The target is the bacterial large ribosomal subunit protein uL29: MDYFKVTAKELRSKEVSELTGSVKEIQKQLASIRMDVYTAPAVGVGKTKKLKKTLARILTVANEKSLKKG

The starting antibody Fv, with its heavy (H:) and light (L:) chains each numbered sequentially: VH: EVQLVQSGAEVKKPGASVKVSCKASGYTSDDYPVHWVRQAPGQGLEWIGGIYAGDSSAKYRQKFQGRVTMTADTSTSTVYMELSSLRSEDTAVYYCAREEIDDDDDPDYTFNVVWGQGTLVTVSS VL: DVQVTQSPSSLSASVGDRVTITCRSSQSLLDLDELTVVSWYLHKPGKAPQLLIYENSTRASGVPDRFSGSGSGTDFTLTISSLQPEDFATYYCMQVTVDENTFGQGTKVEIK

Predicted starting complex, target first:
């Protein structure tokens, strides 16, 4: 998954467990960027904004798919 | 543009059931969930549950589990919420709300929520 | 269940004022494995709710740019940069996790 160019169609094709795994991976990337911001801040700002948007989208789709647990 | 039209107001006695309908018109897809939300007089908004019309999968807030059933009829683009064992505290305006995405294959897609006009359910002796 | 608290519960402001409403989840959401997405809704008496902000900070289509959302983790904010007469309403945040959808109790904004 290209976290900078996700579509709703792509996210909806994934299982909830896969979406949850992607959340954890994005959290790790954000943590890594926070370390880099103290040393090279200009590079991290654009990536952080895009990753946070993707994280919000993944969580939104994961919530939608949780309806299917019934 | 999608519009949601709900069934008319209902007056019920305690112990009865009510079934509220929510019909979508315009372009629709069965892959988007429909939520039900209510507001009792003087209270805030309260999420009841949601349903995917395409496979009729539904999830309910624990408070309503056992009293609420959500169903769908995809041939008429209509979802239903039925609430049983009504009490006076179930008096509220009930809304359906449908999630929408403009283009699910576009990374620049936008999200919206379309609301029905609301259905007043009054539970009184 | 997650408790979602908005602050303030009500406020009174003049046209042109900057208004800030906060949305905070309960301490039970301090678990870092439970991530939250927030939406903001406007609700006027006799009308259906209207989506203002989704995905924490993204304005819904047709929503004026005086409305902005921010925040992450357990604390989220809706800001109205210059209050207009049509903005008097009750505002709700809704916090969404993987498994739960919870509205805050609402913030009533009254315009002088």
């Amino acid at each position: 998954m290209d976290y900078f160019k996700v579509t709703a169609k792509e996210l909806r094709s994934k299982e909830v467990s896969e979406l949850t795994g992607s959340v954890k991976e994005i959290q790790k990337q954000l943590a890594s960027i926070r370390m880099d911001v103290y040393t090279a801040p200009a590079v991290g700002v654009g990536k952080t904004k895009k990753l946070k948007k993707t994280l919000a989208r993944i969580l939104t789709v994961a919530n939608e798919k949780s309806l299917k647990k019934g | 543009e999608v519009q949601l039209v709900q069934s008319g107001a209902e007056v019920k006695k305690p112990g009865a059931s009510v079934k509220v309908s929510c019909k979508a018109s315009g372009y629709t897809s069965d892959d988007y969930p429909v939520h039900w939300v209510r507001q009792a007089p003087g209270q805030g908004l309260e999420w009841i549950g949601g349903i995917y019309a395409g496979d009729s999968s539904a999830k309910y807030r624990q408070k309503f589990q056992g009293r609420v059933t959500m169903t769908a009829d995809t041939s008429t683009s209509t979802v239903y919420m039925e609430l049983s064992s009504l009490r006076s505290e179930d008096t509220a305006v009930y809304y359906c709300a449908r999630e929408e995405i403009d283009d699910d294959d576009d990374p620049d897609y936008t999200f919206n929520v379309v609301w029905g006009q609301g259905t007043l359910v009054t539970v009184s002796s | 269940d997650v408790q979602v608290t908005q602050s303030p519960s009500s406020l009174s402001a003049s046209v042109g004022d900057r208004v800030t409403i906060t949305c905070r989840s309960s301490q039970s959401l301090l678990d870092l494995d439970e991530l939250t997405v927030v939406s903001w809704y406007l609700h006027k008496p006799g009308k259906a709710p209207q989506l203002l902000i989704y995905e924490n900070s993204t304005r819904a289509s047709g929503v004026p740019d005086r409305f902005s959302g921010s925040g992450s983790g357990t604390d989220f904010t809706l800001t109205i940069s210059s209050l207009q007469p049509e903005d008097f309403a009750t505002y709700y945040c809704m916090q969404v996790t993987v498994d739960e959808n919870t509205f805050g109790q609402g913030t009533k904004v009254e315009i002088k």

All structures and changes in binding described here come from computation, not from laboratory measurement.

## Variant 1: H:Y109D

Versus the baseline, for now the starting design, H:Y109D is predicted to bind worse. H:Tyr109, in CDR-H3, lies against target residues Thr7, Ala8 and Arg57 (target residues carry no prefix) and hydrogen-bonds to Arg57 through both backbone and side chain. The aspartate variant has no reliable modelled placement. A carboxylate might seem a natural partner for arginine, but it probably cannot replace the broad surface of the ring.

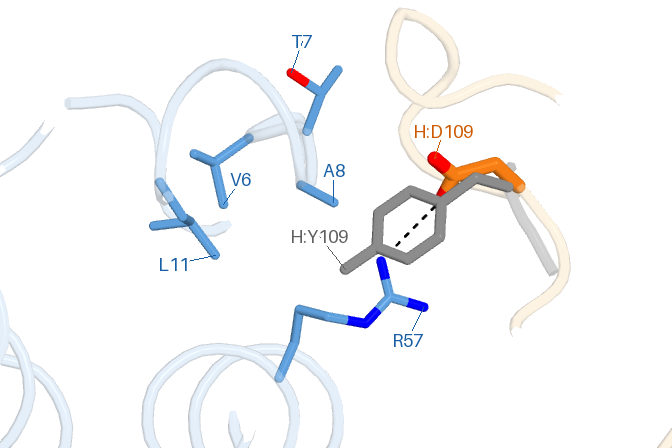
H:Y109D, with the old side chain in gray, the new one in orange, and target residues including Thr7, Ala8 and Arg57 in blue. Dashes in these pictures mark polar contacts in a single prediction; a bond that most other predictions lack is treated as absent in the text.

## Variant 2: L:L35Y

The prediction for L:L35Y is essentially unaltered binding. L:Leu35, in CDR-L1, rests on the helical target residues Gln27, Leu55 and Leu59, and tyrosine keeps the same partners. Elsewhere, H:Ser57 gains a hydrogen bond to the backbone of Lys68. This largely nonpolar patch seems to accept an aliphatic or an aromatic side chain without rewarding the extra size. The baseline keeps leucine.

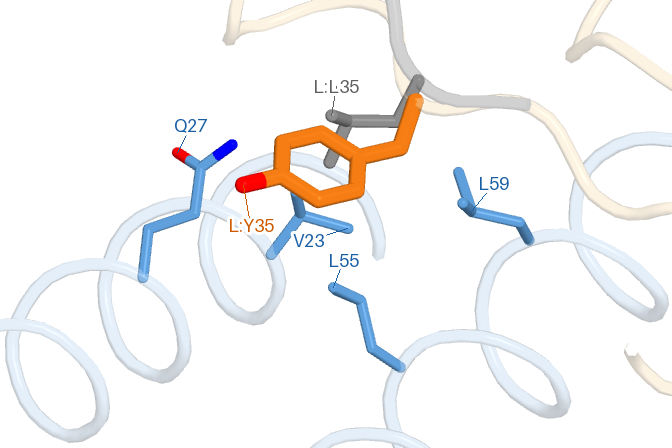
L:L35Y beside target residues Val23, Gln27, Leu55 and Leu59.

## Variant 3: H:P107Y

As modelled, H:P107Y seems to hurt binding. H:Pro107, in CDR-H3, fits against Lys5 and Thr7 in a target loop, while its backbone hydrogen-bonds to Arg57. With tyrosine, the arrangement of the complex becomes uncertain. Proline is compact and restricts the backbone, so the cost could come from added bulk, lost rigidity or both.

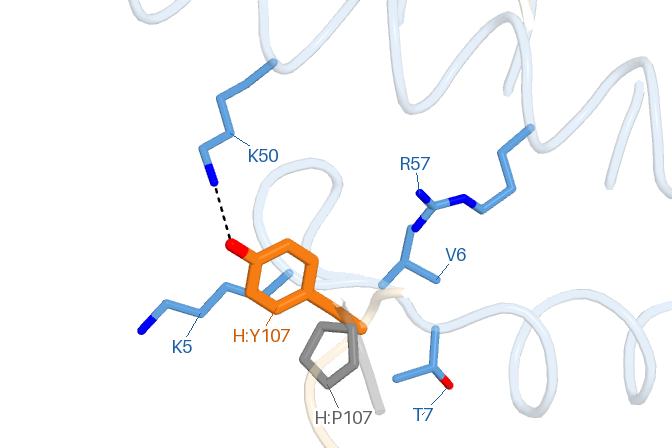
H:P107Y with nearby target residues, including Lys5, Thr7 and Arg57.

## Variant 4: L:N56W

The L:N56W variant shows about the same predicted binding as the baseline. L:Asn56, in CDR-L2, only grazes Ala56, whereas tryptophan spreads over Lys52, Leu55 and Ala56. Its neighbor L:Glu55, however, stops packing against Arg57. The gain and the loss may cancel, a reminder that a larger footprint at one position need not improve the whole interface. Asparagine stays.

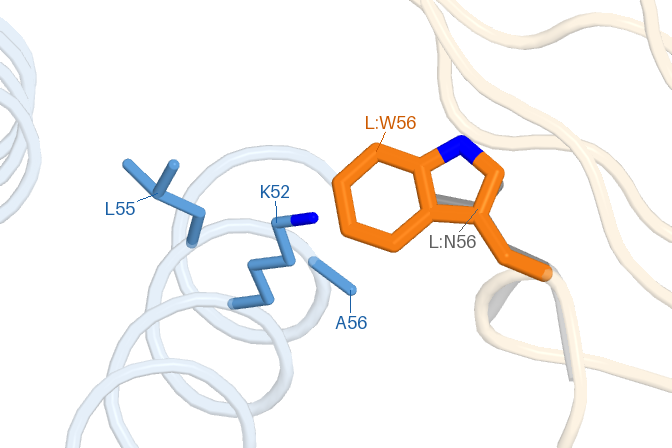
L:N56W beside target residues Lys52, Leu55 and Ala56.

## Variant 5: H:I101S

Compared with the baseline, H:I101S is expected to bind worse. H:Ile101, in CDR-H3, makes a nonpolar contact with Ala8 at the start of a target helix. The serine variant cannot be positioned with confidence, so its contacts are unknown. A small polar side chain plausibly leaves a gap where isoleucine covers the alanine.

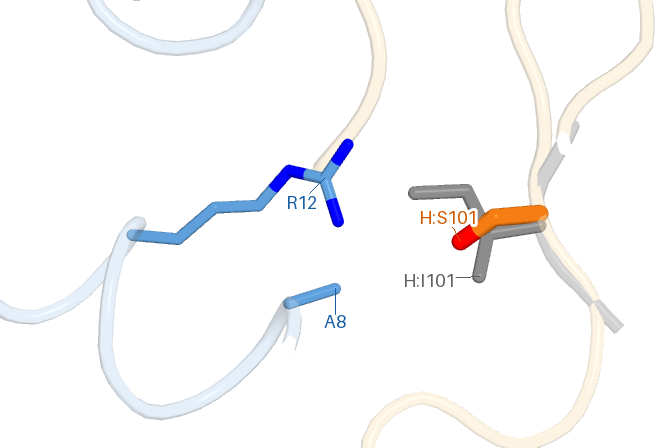
H:I101S with target residues Ala8 and Arg12.

## Variant 6: H:I51P

For H:I51P, the computed result is impaired binding. H:Ile51, in CDR-H2, has only a glancing contact with Leu67, and proline yields no dependable binding geometry. So slight a contact hardly explains the loss. Proline lacks a backbone NH and may distort the strand leading to H:Tyr52, which lies against Glu64, Leu67 and Lys68.

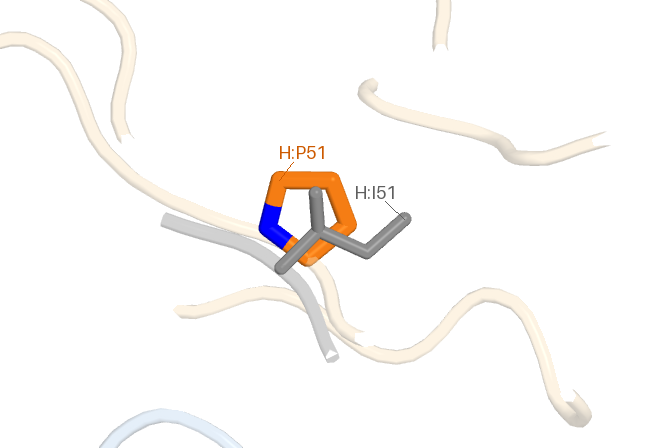
H:I51P, with no target residue near enough to be drawn.

## Variant 7: H:P107A

H:P107A appears to weaken binding in the prediction. Where proline meets Lys5, Thr7 and Arg57, alanine leaves the complex too uncertain to assign contacts. Since a small replacement and a large one both do worse, crowding alone is an unlikely explanation. More probably, the proline ring holds CDR-H3 in a shape that presents its backbone to Arg57.

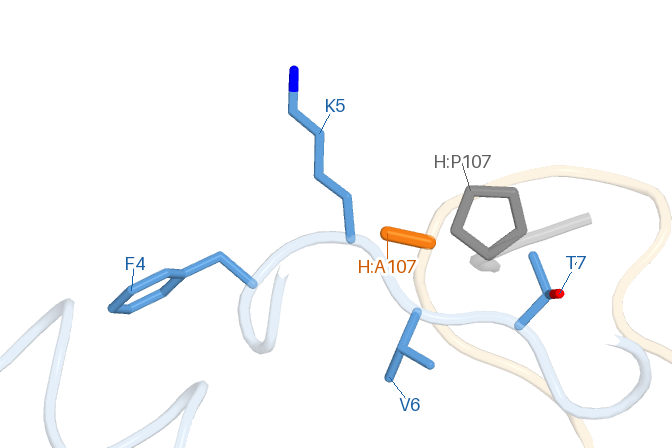
H:P107A alongside target residues Phe4, Lys5, Val6 and Thr7.

## Variant 8: H:I101E

The H:I101E variant shows poorer predicted binding. Isoleucine's contact with Ala8 has no trustworthy counterpart in the new model. Glutamate might in principle pair with nearby Arg12, but no such benefit is evident. Together with the serine result, this suggests that the position needs nonpolar bulk.

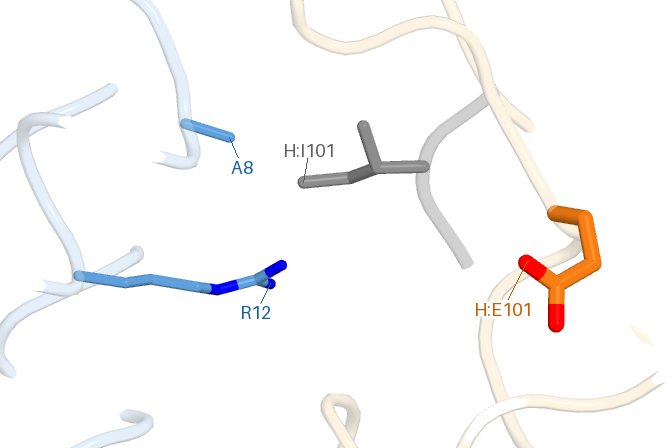
H:I101E laid onto the earlier design's pose, with target residues Ala8 and Arg12.

## Variant 9: H:Y109K

Against the baseline, H:Y109K is computed to bind worse. It removes the ring that covers Thr7, Ala8 and Arg57, and no well-defined pose emerges. Lysine could be repelled by Arg57, but the oppositely charged aspartate also does worse. The simpler inference is that both variants miss tyrosine's packing and side-chain hydrogen bond.

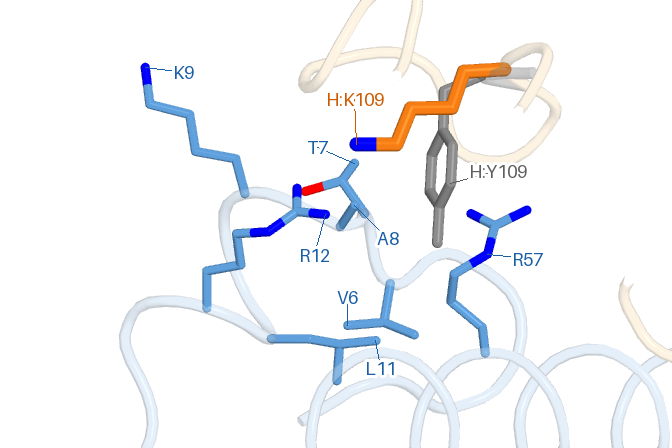
H:Y109K among target residues including Thr7, Ala8, Leu11 and Arg57.

## Variant 10: H:D104Y

The model's verdict on H:D104Y is improved binding. H:Asp104, in CDR-H3, sits against Ala8 and Lys9 and forms backbone-to-backbone hydrogen bonds with them. Tyrosine preserves these interactions and also reaches Arg12. Around it, H:Ile101 gains contact with Arg12, while H:Tyr32 loses its packing with Arg12 and H:Asp105 its packing with Lys9.

An aromatic ring offers a broad face to the long side chains of lysine and arginine, which may explain why it outdoes an acid even on this basic patch. H:D104Y joins the baseline.

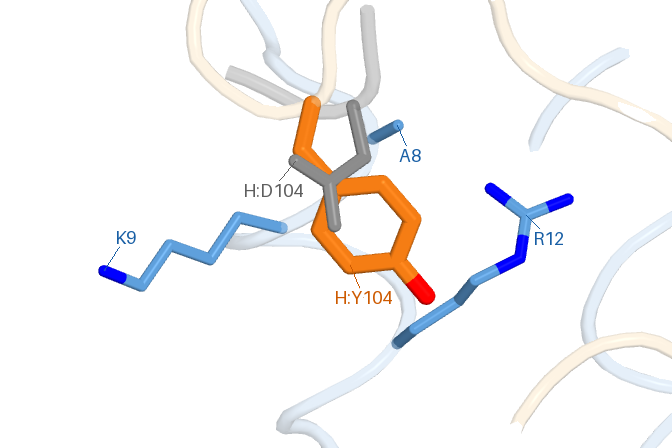
H:D104Y beside target residues Ala8, Lys9 and Arg12.

## Variant 11: H:Y109D with H:Tyr104 present

On this baseline, H:Y109D seems to hurt predicted binding severely. H:Tyr109 still links Thr7 and Ala8 with Arg57 before the mutation, and aspartate again leaves the docking unresolved. The tyrosine at H:104 apparently cannot stand in for the one at H:109, although both touch Ala8.

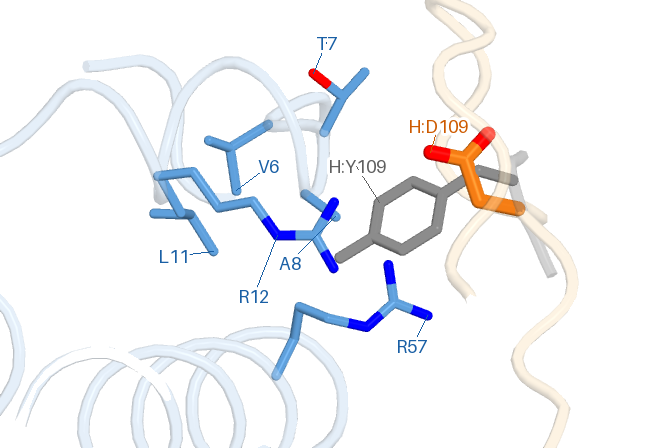
H:Y109D with target residues including Thr7, Ala8, Arg12 and Arg57.

## Variant 12: H:D106T

The H:D106T variant shows better modelled binding. H:Asp106, in CDR-H3, merely brushes Thr7, and threonine makes similarly light contact with Val6, Thr7 and Ala8. H:Asp105 regains its packing against Lys9, while H:Ile101 eases away from Ala8.

These small shifts do not clearly account for the gain. Removing a charge from an aspartate-rich loop may reduce internal repulsion and help it settle against the target. The baseline now carries H:D104Y/H:D106T.

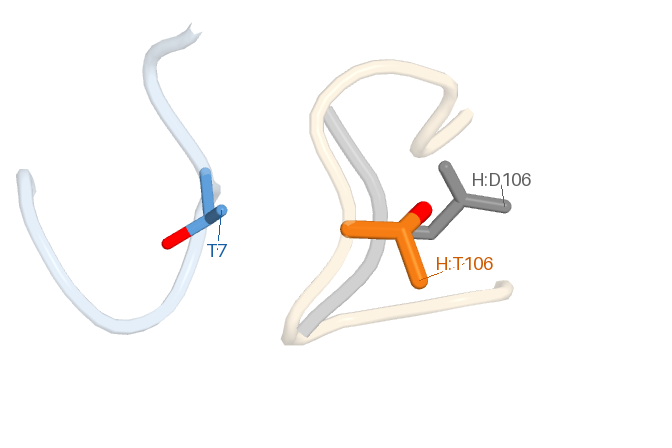
H:D106T next to target residue Thr7.

## Variant 13: H:I51R

Relative to that baseline, H:I51R is predicted to bind better. Arginine, like isoleucine, scarcely reaches Leu67. The differences lie elsewhere: H:Lys59 gains a hydrogen bond to Ser66, while packing is lost between H:Ser57 and Lys68 and between L:Leu35 and Val23.

The benefit is therefore probably indirect. Unlike proline, arginine keeps an ordinary backbone, and it may adjust how CDR-H2 meets the target helix. It is carried forward, giving H:I51R/H:D104Y/H:D106T.

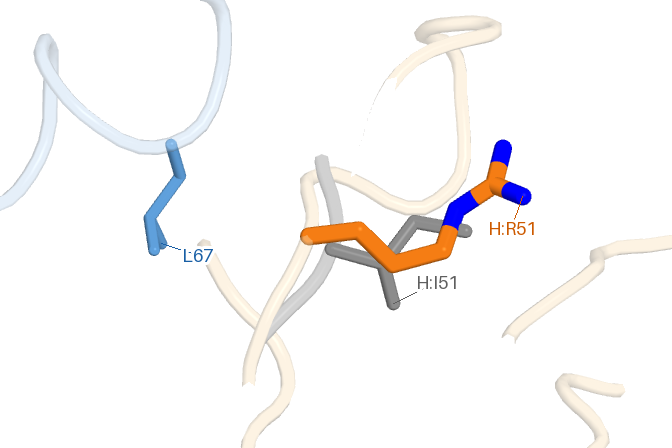
H:I51R with target residue Leu67.

## Variant 14: H:D105G

The calculation for H:D105G gives greatly impaired binding. In the baseline, H:Asp105 of CDR-H3 lies along Lys9 and forms a salt bridge with it, whereas glycine only skims Thr7. H:Tyr104 loses its backbone hydrogen bonds to Ala8 and Lys9, and H:Lys59 its bond to Ser66. A new hydrogen bond from H:Asp103 to the Lys9 backbone does not compensate. The salt bridge likely helps keep the neighboring backbone aligned with the target.

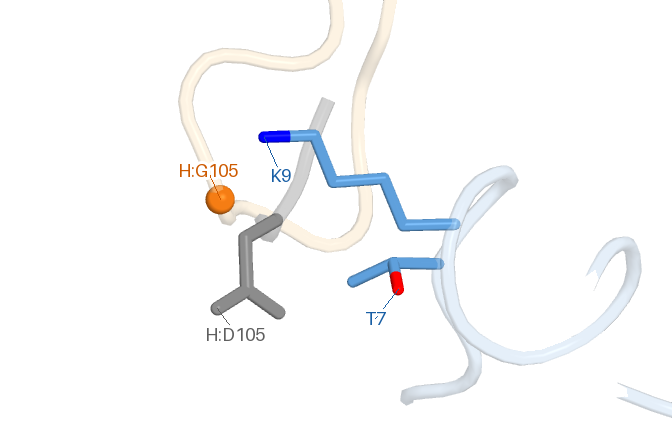
H:D105G beside target residues Thr7 and Lys9.

## Variant 15: H:D105K

By prediction, H:D105K looks very damaging to binding. A positive side chain replaces the acid paired with Lys9 and finds no lasting contact with the target. The H:Tyr104 backbone bonds and the bond from H:Lys59 to Ser66 disappear again, although H:Asp103 gains a salt bridge with Arg12. Repulsion may contribute, but the similar result with glycine points to the missing aspartate as the shared cause.

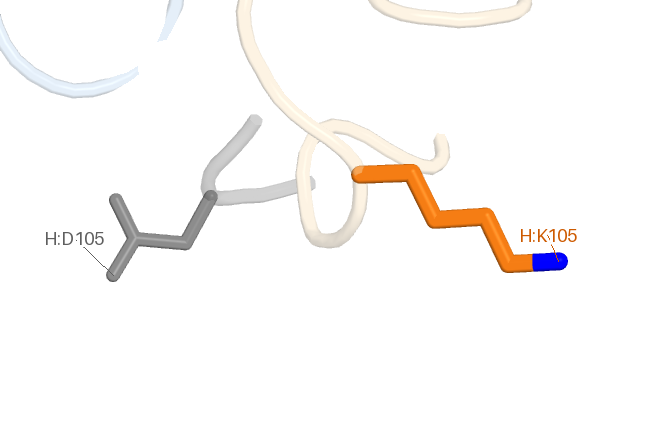
H:D105K, with the old binder laid onto the new pose and no target residue close enough to be drawn.

## Variant 16: H:Y109Q

The H:Y109Q variant shows far poorer computed binding. Glutamine hydrogen-bonds to the backbone of Ala8 but gives up tyrosine's packing against Thr7, Ala8 and Arg57, along with the hydrogen bonds to Arg57. The H:Tyr104 backbone bonds and the bond from H:Lys59 to Ser66 are also lost. Acidic, basic and neutral polar replacements all do worse here, suggesting that tyrosine's shape supports the fit of the surrounding loop.

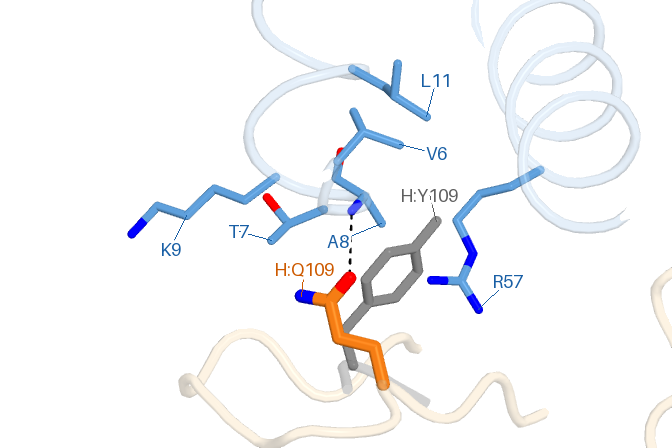
H:Y109Q among target residues including Thr7, Ala8, Lys9 and Arg57.

## The best design and what the target wants

The best design of the series is H:I51R/H:D104Y/H:D106T. It is predicted to bind far better than the start, and its interface is modelled with moderate confidence.

Its sequence: VH: EVQLVQSGAEVKKPGASVKVSCKASGYTSDDYPVHWVRQAPGQGLEWIGGRYAGDSSAKYRQKFQGRVTMTADTSTSTVYMELSSLRSEDTAVYYCAREEIDDYDTPDYTFNVVWGQGTLVTVSS VL: DVQVTQSPSSLSASVGDRVTITCRSSQSLLDLDELTVVSWYLHKPGKAPQLLIYENSTRASGVPDRFSGSGSGTDFTLTISSLQPEDFATYYCMQVTVDENTFGQGTKVEIK

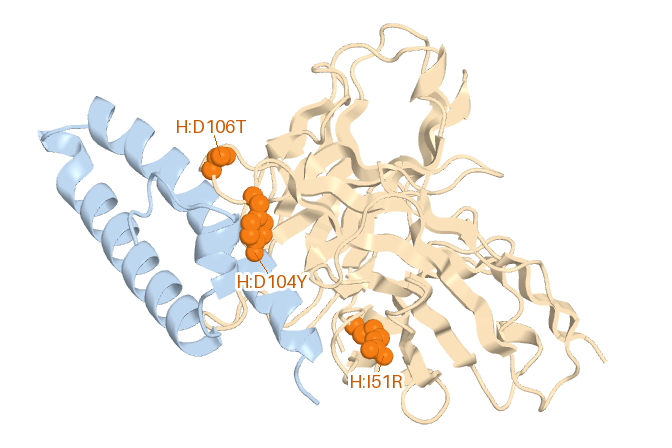
The whole final complex, with the target in pale blue, the binder in pale orange and the side chains of H:I51R/H:D104Y/H:D106T as orange spheres.

The predictions favor a CDR-H3 that fits closely against the target segment from Lys5 to Arg12 while also holding Arg57. That means tyrosine at H:109 for packing and hydrogen bonding, proline at H:107, probably for loop shape, and nonpolar bulk at H:101, which meets both Ala8 and Arg12 in the final model. Aspartate at H:105 pairs with Lys9. Beside it, uncharged residues are preferred to aspartate: threonine at H:106 and tyrosine at H:104, whose backbone bonds to Ala8 and Lys9 persist in the final model although its packing with Arg12 does not.

The rest of the modelled interface mostly follows the target helix running through Leu55 to Lys68. H:Pro33 and H:Tyr52 cover Glu64 and Leu67, H:Lys59 bonds to Ser66, and CDR-L3 hydrogen-bonds to Asn63 and Ser66. L:Val37 rests on Ala56 and Leu59, and L:Glu55 forms a salt bridge with Arg57. These positions are not varied, so their preferences remain open. Arginine is favored at H:51, apparently for an indirect effect, while larger aromatics at L:35 and L:56 bring no clear predicted gain.

The predictions argue against proline at H:51, polar side chains at H:101, and giving up H:Asp105, H:Pro107 or H:Tyr109. They also caution against adding acids simply because the target surface is basic: among the positions varied, a negative charge is favored only where it makes a defined salt bridge.